Client: My target is AmmeMemoRadiSam system protein B, from the PVC group: MPGSTVAACPELTDLLCLHMRSLQRDSAAHEMEHGIEVLLPLIHRLSPETRVTGIVIGQADLEQCAQLAEGLAAALREYNRPVLLLISSDMNHFATDTENRRLDAMALERFDALDPDGLYRVCRQNRISMCGLLPAVIVFKTLQQLKQLDRCVPVGYGTSADVSGQTDRVVGYAGRLLC

My starting design is a 94-residue minibinder: SLIRALVAQLEEEGVLVEITVDEDEDEDDDRPKVTIPAAILVESLDTLRAAFPLMVKLAGAHHAEHDPSEVSSSIGAAITPNGRVLLTLTLRTN

Structure prediction before any mutation:
């Protein structure tokens, strides 16, 4: 399941297509995901000047993530406006609440240590099904290339059991802010 | 319902939420497609720390009511032209 990073304006979309096209023929694309389209009326009401760009990552290894990050960094340099990236993700799926929290903590430890390679490896080695893994790795590497990554601020973590009370099969959710 | 209660809490924090259902049925006789977009301008870290846990709870409730493979969630952020942060949430049944 791909994660989404939303950036402002069609100008940024054009820069992303320019700088990332040579690395992938993927649809970073004028065909925005349908879920993003349902957000547009709300965004218009809250901030009529805001523009939105979505990026979908299907599959990538660490080397491909680094190449995508180089392209994204180049696009952001040319865009030359402030960008805030918020990463959220479904964490592990379908373990018990206790085991899910254990596995998610392993991934978040690498995330909070600003260690994208470690995050990727921990998730692969322990079969942690983090849907935002690839977007997170790419965003980390992008910010590191731009020298704009100072720290990670925890925003939250929970499982579906916090809401449903059912602990046998849960889904984890985590939020972090990279600044 | 739990989803409705969480939506109300989000709205109390200033989050705009819309619920879209493609079918008239309440239940999934051909599983209705439900989309829940939500958004808020983040004025401070306090705003983010208030809204994000509720968005996570809403996503969790949505996943708990469905097979996780049949739903998707996305939380994102954007920068407005004047440098403000826009936090978004989209929940869908696939």
């Amino acid at each position: 399941m791909p994660g989404s990073t939303v950036a402002a304006c069609p100008e940024l979309t054009d820069l992303l297509c320019l700088h990332m096209r040579s690395l992938q023929r993927d649809s970073a694309a004028h065909e925005m995901e349908h879920g993003i389209e349902v957000l547009l009326p709300l965004i218009h009401r809250l901030s009529p000047e805001t523009r939105v760009t979505g990026i979908v990552i299907g599959q990538a290894d660490l080397e491909q993530c680094a190449q995508l990050a180089e392209g994204l960094a180049a696009a952001l340099r040319e865009y030359n406006r402030p960008v805030l990236l918020l990463i959220s993700s479904d964490m592990n799926h379908f373990a018990t609440d206790t085991e899910n929290r254990r596995l998610d903590a392993m991934a978040l430890e690498r995330f909070d240590a600003l260690d994208p390679d470690g995050l990727y490896r921990v998730c692969r080695q322990n079969r942690i099904s983090m849907c935002g893994l690839l977007p997170a790795v790419i965003v980390f590497k992008t910010l590191q290339q731009l020298k704009q990554l100072d720290r990670c601020v925890p925003v939250g973590y929970g499982t579906s059991a916090d809401v449903s009370g059912q602990t046998d099969r849960v889904v984890g959710y985590a939020g972090r802010l990279l600044c | 319902s739990l989803i409705r209660a969480l939506v109300a809490q989000l709205e109390e924090e200033g989050v705009l939420v819309e619920i879209t259902v493609d079918e008239d049925e309440d239940e999934d006789d051909d599983r209705p497609k439900v989309t829940i977009p939500a958004a808020i301008l983040v004025e401070s870290l306090d705003t983010l720390r208030a809204a994000f846990p509720l968005m996570v709870k809403l996503a969790g409730a949505h996943h708990a009511e469905h097979d996780p493979s049949e739903v998707s969630s996305s939380i994102g952020a954007a920068i407005t032209p004047n440098g403000r942060v826009l936090l978004t949430l989209t929940l869908r049944t696939n």

How does it sit?

Consultant: It has no reliably predicted position on the target. All the structures and binding outcomes we discuss are computed, not measured.

Client: Round 1 is T20E+H63L, in the binder's first strand and second helix. Does it favour binding or disfavour it?

Consultant: Favours it greatly, by prediction, making this the incumbent, our best design so far. L63 rests against target V171, while E20 only grazes target V38. Leucine plausibly suits that nonpolar spot better than histidine, though neither mutation is tested alone.

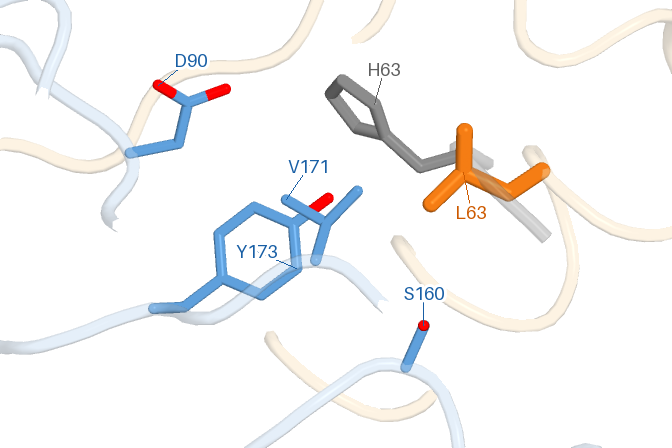
H63L near target V171 and Y173, with the old side chain gray, the new one orange and target residues blue. In every panel, a dashed line is a polar contact in that particular model; only those that persist from model to model count as bonds in the text.

Client: Round 2 is E18R+R84S. In strand 1, E18 lies against target L42; in strand 4, R84 brushes target L46. Tell me plainly whether this helps or harms binding.

Consultant: Harms it badly in the model, so the incumbent stays. R18 still meets target L42, but S84 has no lasting contact. Elsewhere, packing is gained on target V153 and L177 and lost on target T159 and L86. A positive charge near target R45 may be unwelcome.

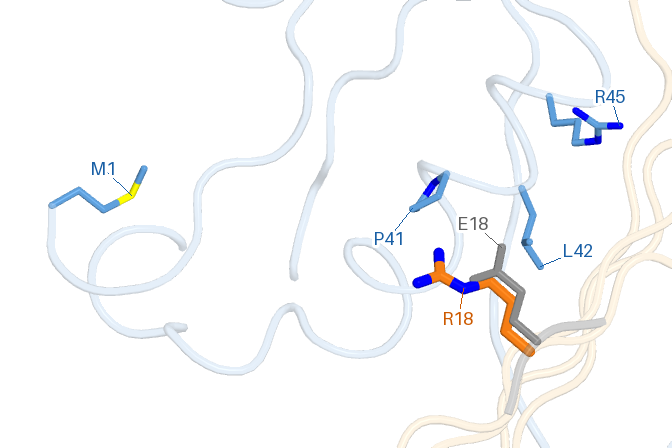
E18R beside target P41, L42 and R45.

Client: Round 3 is P68A+V85Y. Loop residue P68 touches target F94, and V85 in strand 4 touches target L177. Would this variant be preferred over the incumbent?

Consultant: Yes, it is predicted to bind far better, and both mutations carry forward. Each keeps its partner, and binder L48 now also reaches target L177. Tyrosine may fill that hydrophobic patch more fully, or alanine may relax the loop.

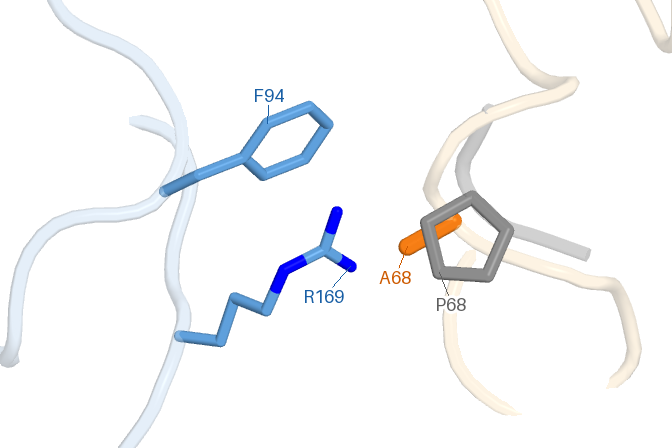
P68A near target F94 and R169.

Client: Round 4 is S72D+T88V. S72 in strand 3 has no stable partner, and T88 in strand 4 meets target L39. Is binding favoured or disfavoured?

Consultant: Neither, it seems from the prediction, so the incumbent stands. D72 stays unengaged and V88 still meets target L39. Valine resembles threonine in shape, so the hydroxyl may matter little.

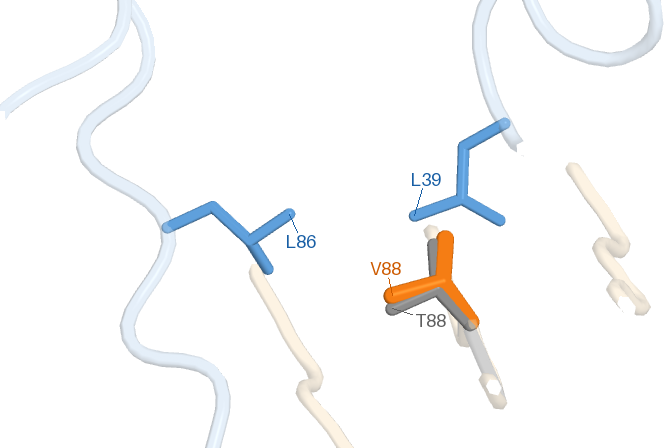
T88V beside target L39 and L86.

Client: Round 5 is A38D+A68I. A38 in strand 2 skims target L39 and L42, while A68 rests on target F94. Does that help or harm?

Consultant: It harms predicted binding and is dropped. I68 reaches target R169 as well as F94, but D38 makes no steady contact. The binder shifts, its L16 and E18 losing their packing on target L42, and L16 also leaving target L46. A carboxylate beside leucines is a plausible cause.

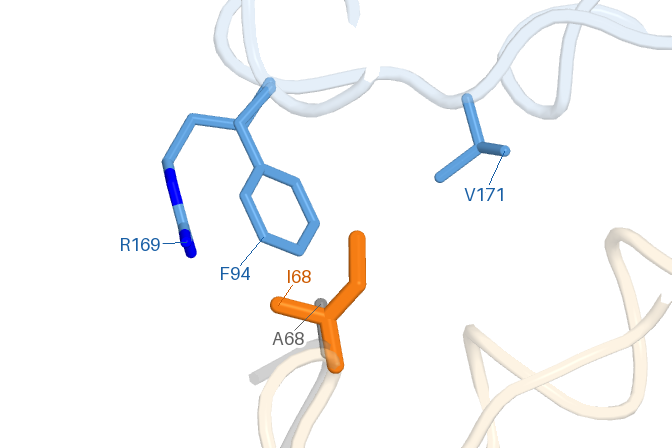
A68I near target F94, R169 and V171.

Client: Round 6 is R49G+L89I. R49 in helix 2 hydrogen-bonds to the target's P154 backbone and lies against its V155; L89 in strand 4 grazes target L39. Is this variant preferable?

Consultant: No, the incumbent is expected to bind better. G49 loses the hydrogen bond and hardly reaches target V155, while I89 still grazes target L39. Binder L16 and F52 lose target L42 and Y173, respectively. Glycine probably removes an anchor and may loosen the helix.

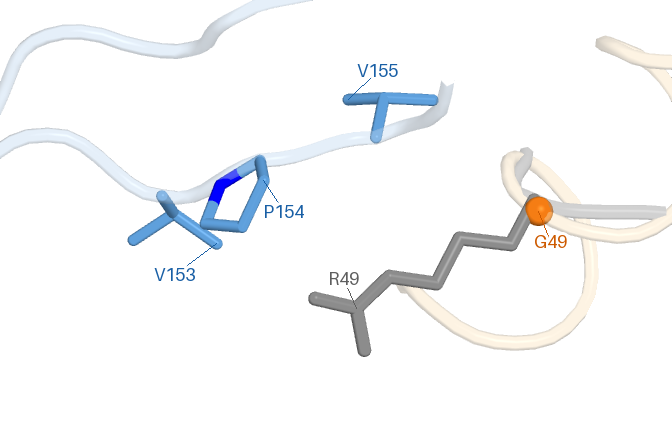
R49G beside target V153, P154 and V155.

Client: Round 7 is R49K+L86Y+R92Q+N94H. R49 sits as before. In strand 4, binder L86 meets the target's own L86, and R92 touches target H34, with a salt bridge and backbone hydrogen bond to target E31. Terminal N94 is unengaged. Favourable or unfavourable?

Consultant: Strongly unfavourable, as modelled, so nothing is kept. K49 retains target V155 without the hydrogen bond, Q92 retains only target H34, and H94 stays free. Y86 moves onto target I43 and L84, and binder T80 loses the latter. Lost polar bonds and crowding by tyrosine could both contribute.

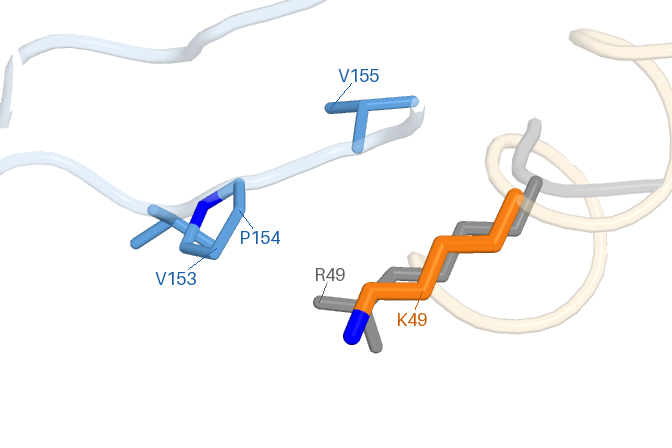
R49K beside target V153, P154 and V155.

Client: Round 8 is P37A+H62F+H66N+L89Q. P37 in strand 2 contacts target V38 and L42, and L89 grazes target L39. H62 in helix 2 and loop residue H66 have no steady partners. Help or harm?

Consultant: It helps predicted binding and becomes the incumbent. A37 keeps only target V38, Q89 still grazes target L39, and F62 and N66 remain unengaged. Binder L16 loses target L42. These contacts don't explain the gain.

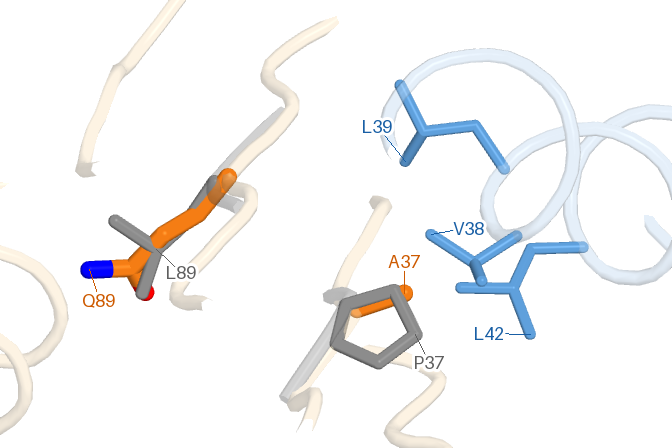
P37A+L89Q near target V38, L39 and L42.

Client: Round 9 is P81L+T88F. Loop residue P81 sits against target P82, and T88 against target L39. Would this be preferred?

Consultant: No; neither design is predicted to bind better, so the incumbent remains. L81 adds target V83, F88 adds target L86 and S88, and binder A77 gains target L177. However, binder A78 and T80 lose target L86 and L84, respectively, so the extra bulk may simply trade one contact for another.

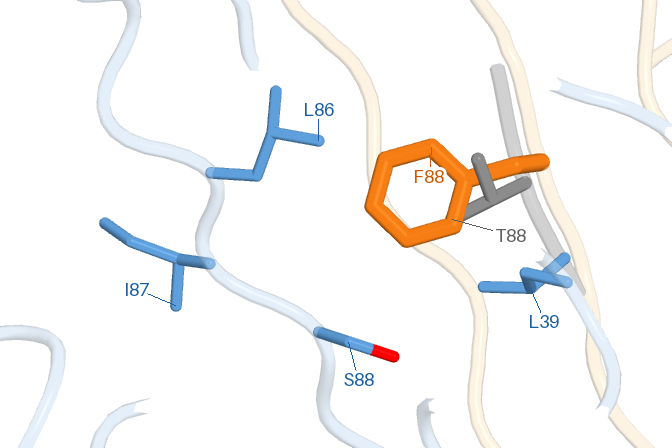
T88F beside target L39, L86 and S88.

Client: Round 10 is L2V+R49Y+I75F+Y85L. L2 in helix 1 touches target V163, R49 holds target P154 and V155, and Y85 meets target L177. I75 in strand 3 pairs backbones with target S89 and leans on target Y173. Does this favour binding?

Consultant: It heavily disfavours predicted binding and is discarded. The binder can no longer be placed with confidence. Phenylalanine might disrupt the backbone pairing, or losing arginine might release the helix, but no single mutation can be blamed.

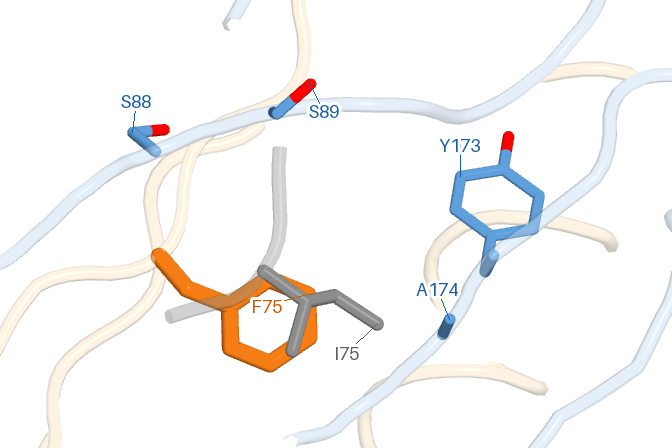
I75F near target S88, S89 and Y173.

Client: Round 11 is A5E+E18D+E43D+A50K. E18 touches target L42 and forms a salt bridge with target R45. The others, in the helices and a loop, make no stable contact. Plainly, does it help or harm?

Consultant: Neither, really, in the model, and the incumbent stays. D18 preserves both interactions and the others remain unengaged, though binder A78 loses target L86. Given the earlier arginine, charge may matter more than length at position 18.

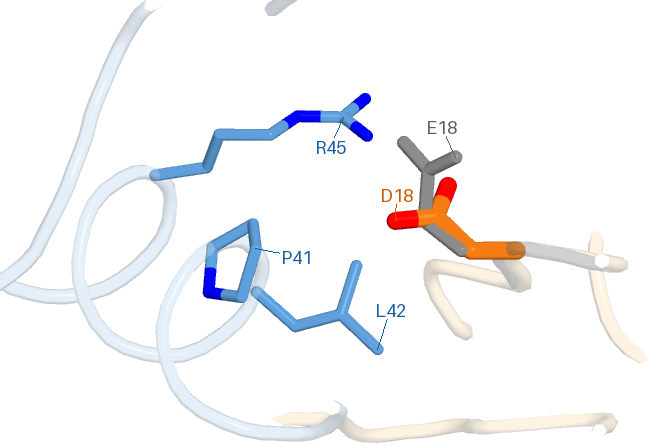
E18D beside target P41, L42 and R45.

Client: Round 12 is E20K+R92E. E20 grazes target V38, and in this incumbent R92 only skims target E31, H34 and G35. Would you prefer the variant?

Consultant: No; predicted binding is about level, so it isn't adopted. K20 has no lasting contact, while E92 rests on target H34 and hydrogen-bonds to it. Binder V56 gains target D162, and binder T90 gains target V38. Both charges reverse, suggesting neither is essential here.

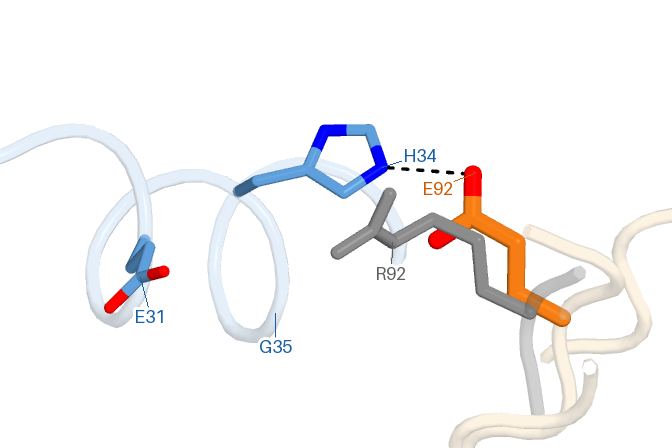
R92E near target E31, H34 and G35.

Client: Round 13 is L16F+K57A+A68Q+L86E. L16 in strand 1 lies against target R45 and L46, and K57 in helix 2 against target V163. A68 meets target F94, and binder L86 meets target L86. Favoured or disfavoured?

Consultant: Disfavoured, by prediction, so the incumbent holds. F16 keeps only target L46. A57 and Q68 keep their partners, Q68 adding a hydrogen bond to the target's R169 backbone. E86 merely brushes target L84, and binder A78 and T80 lose packing on target L86 and L84. Putting a charge among those leucines is probably costly.

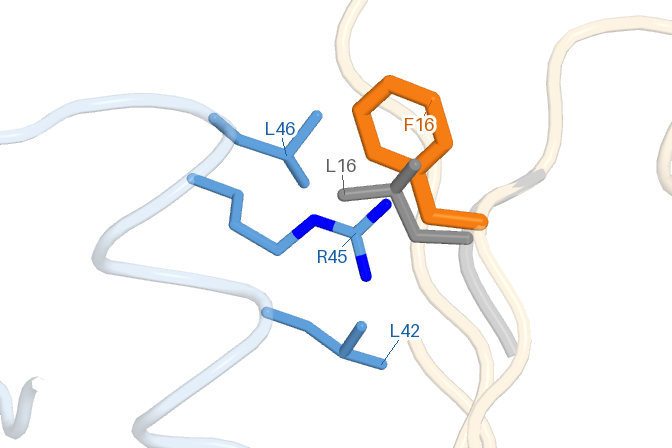
L16F beside target L42, R45 and L46.

Client: Round 14 is L16R+V56R. L16 sits as before, and V56 in helix 2 covers target G158, T159 and Y173. Does this help or harm?

Consultant: It harms computed binding and is set aside. R56 keeps those contacts, adding a salt bridge to target D162 and a hydrogen bond to the target's T159 backbone. R16 retains target L46 but brings positive charge close to target R45, and binder A78 and T80 lose the same packing again. Repulsion and lost packing may outweigh the new bonds.

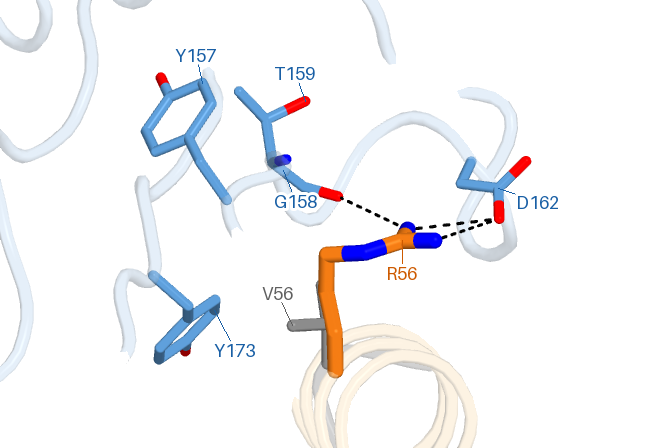
V56R near target G158, T159, D162 and Y173.

Client: Round 15 is A39D+R49A+F52Y+K57F. A39 in strand 2 touches target L42, while R49 and K57 sit as described. F52 in helix 2 spans target V155 to Y157 and Y173 to G175. Would this be preferred over the incumbent?

Consultant: No, the incumbent is predicted to bind far better. The variant has no dependable placement. Possible causes include a charge against leucine, a lost arginine anchor and a hydroxyl forced into a snug site, but they can't be separated.

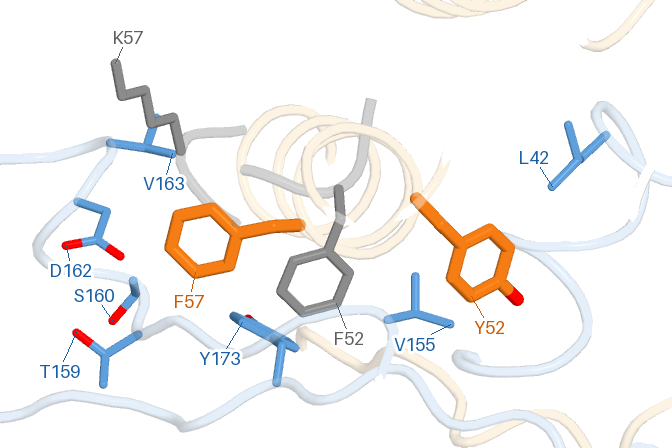
F52Y+K57F near target V155, V163 and Y173.

Client: Which design is best overall?

Consultant: The round 8 design, carrying T20E+P37A+H62F+H63L+H66N+P68A+V85Y+L89Q. It is predicted to bind far better than the start, with a confidently modelled interface.

Its sequence is: SLIRALVAQLEEEGVLVEIEVDEDEDEDDDRPKVTIAAAILVESLDTLRAAFPLMVKLAGAFLAENDASEVSSSIGAAITPNGRYLLTQTLRTN

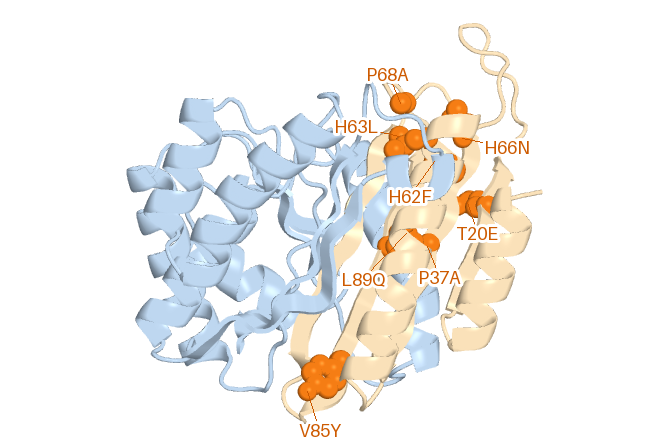
The final complex, with the target pale blue, the binder pale orange and side chains that differ from the start as orange spheres.

Client: What does this target want from a binder?

Consultant: The predictions favour broad nonpolar packing with a few polar anchors, although grouped mutations leave individual preferences as inferences. On binder helix 2, that means aromatic F52 and compact V56 around target Y173, leucine at 63 against target V171, and R49 bonding to the target's P154 backbone. Every variant replacing R49 fares worse.

Binder I75 pairs with target S89, while binder S73 and S74 hydrogen-bond to target Y173 and S88. Hydrophobic L48, I79 and Y85 surround target L177, small A68 meets target F94, and binder L86 meets target L86. Along target L42 to L46, the predictions favour nonpolar L16, A39 and L41, with an acid at binder position 18 facing target R45.

They argue against positive charge at binder positions 16 and 18, and against acids at 38, 39 and 86. Extra contacts bring no predicted gain in the variants that also pull binder A78 and T80 off the target's leucines.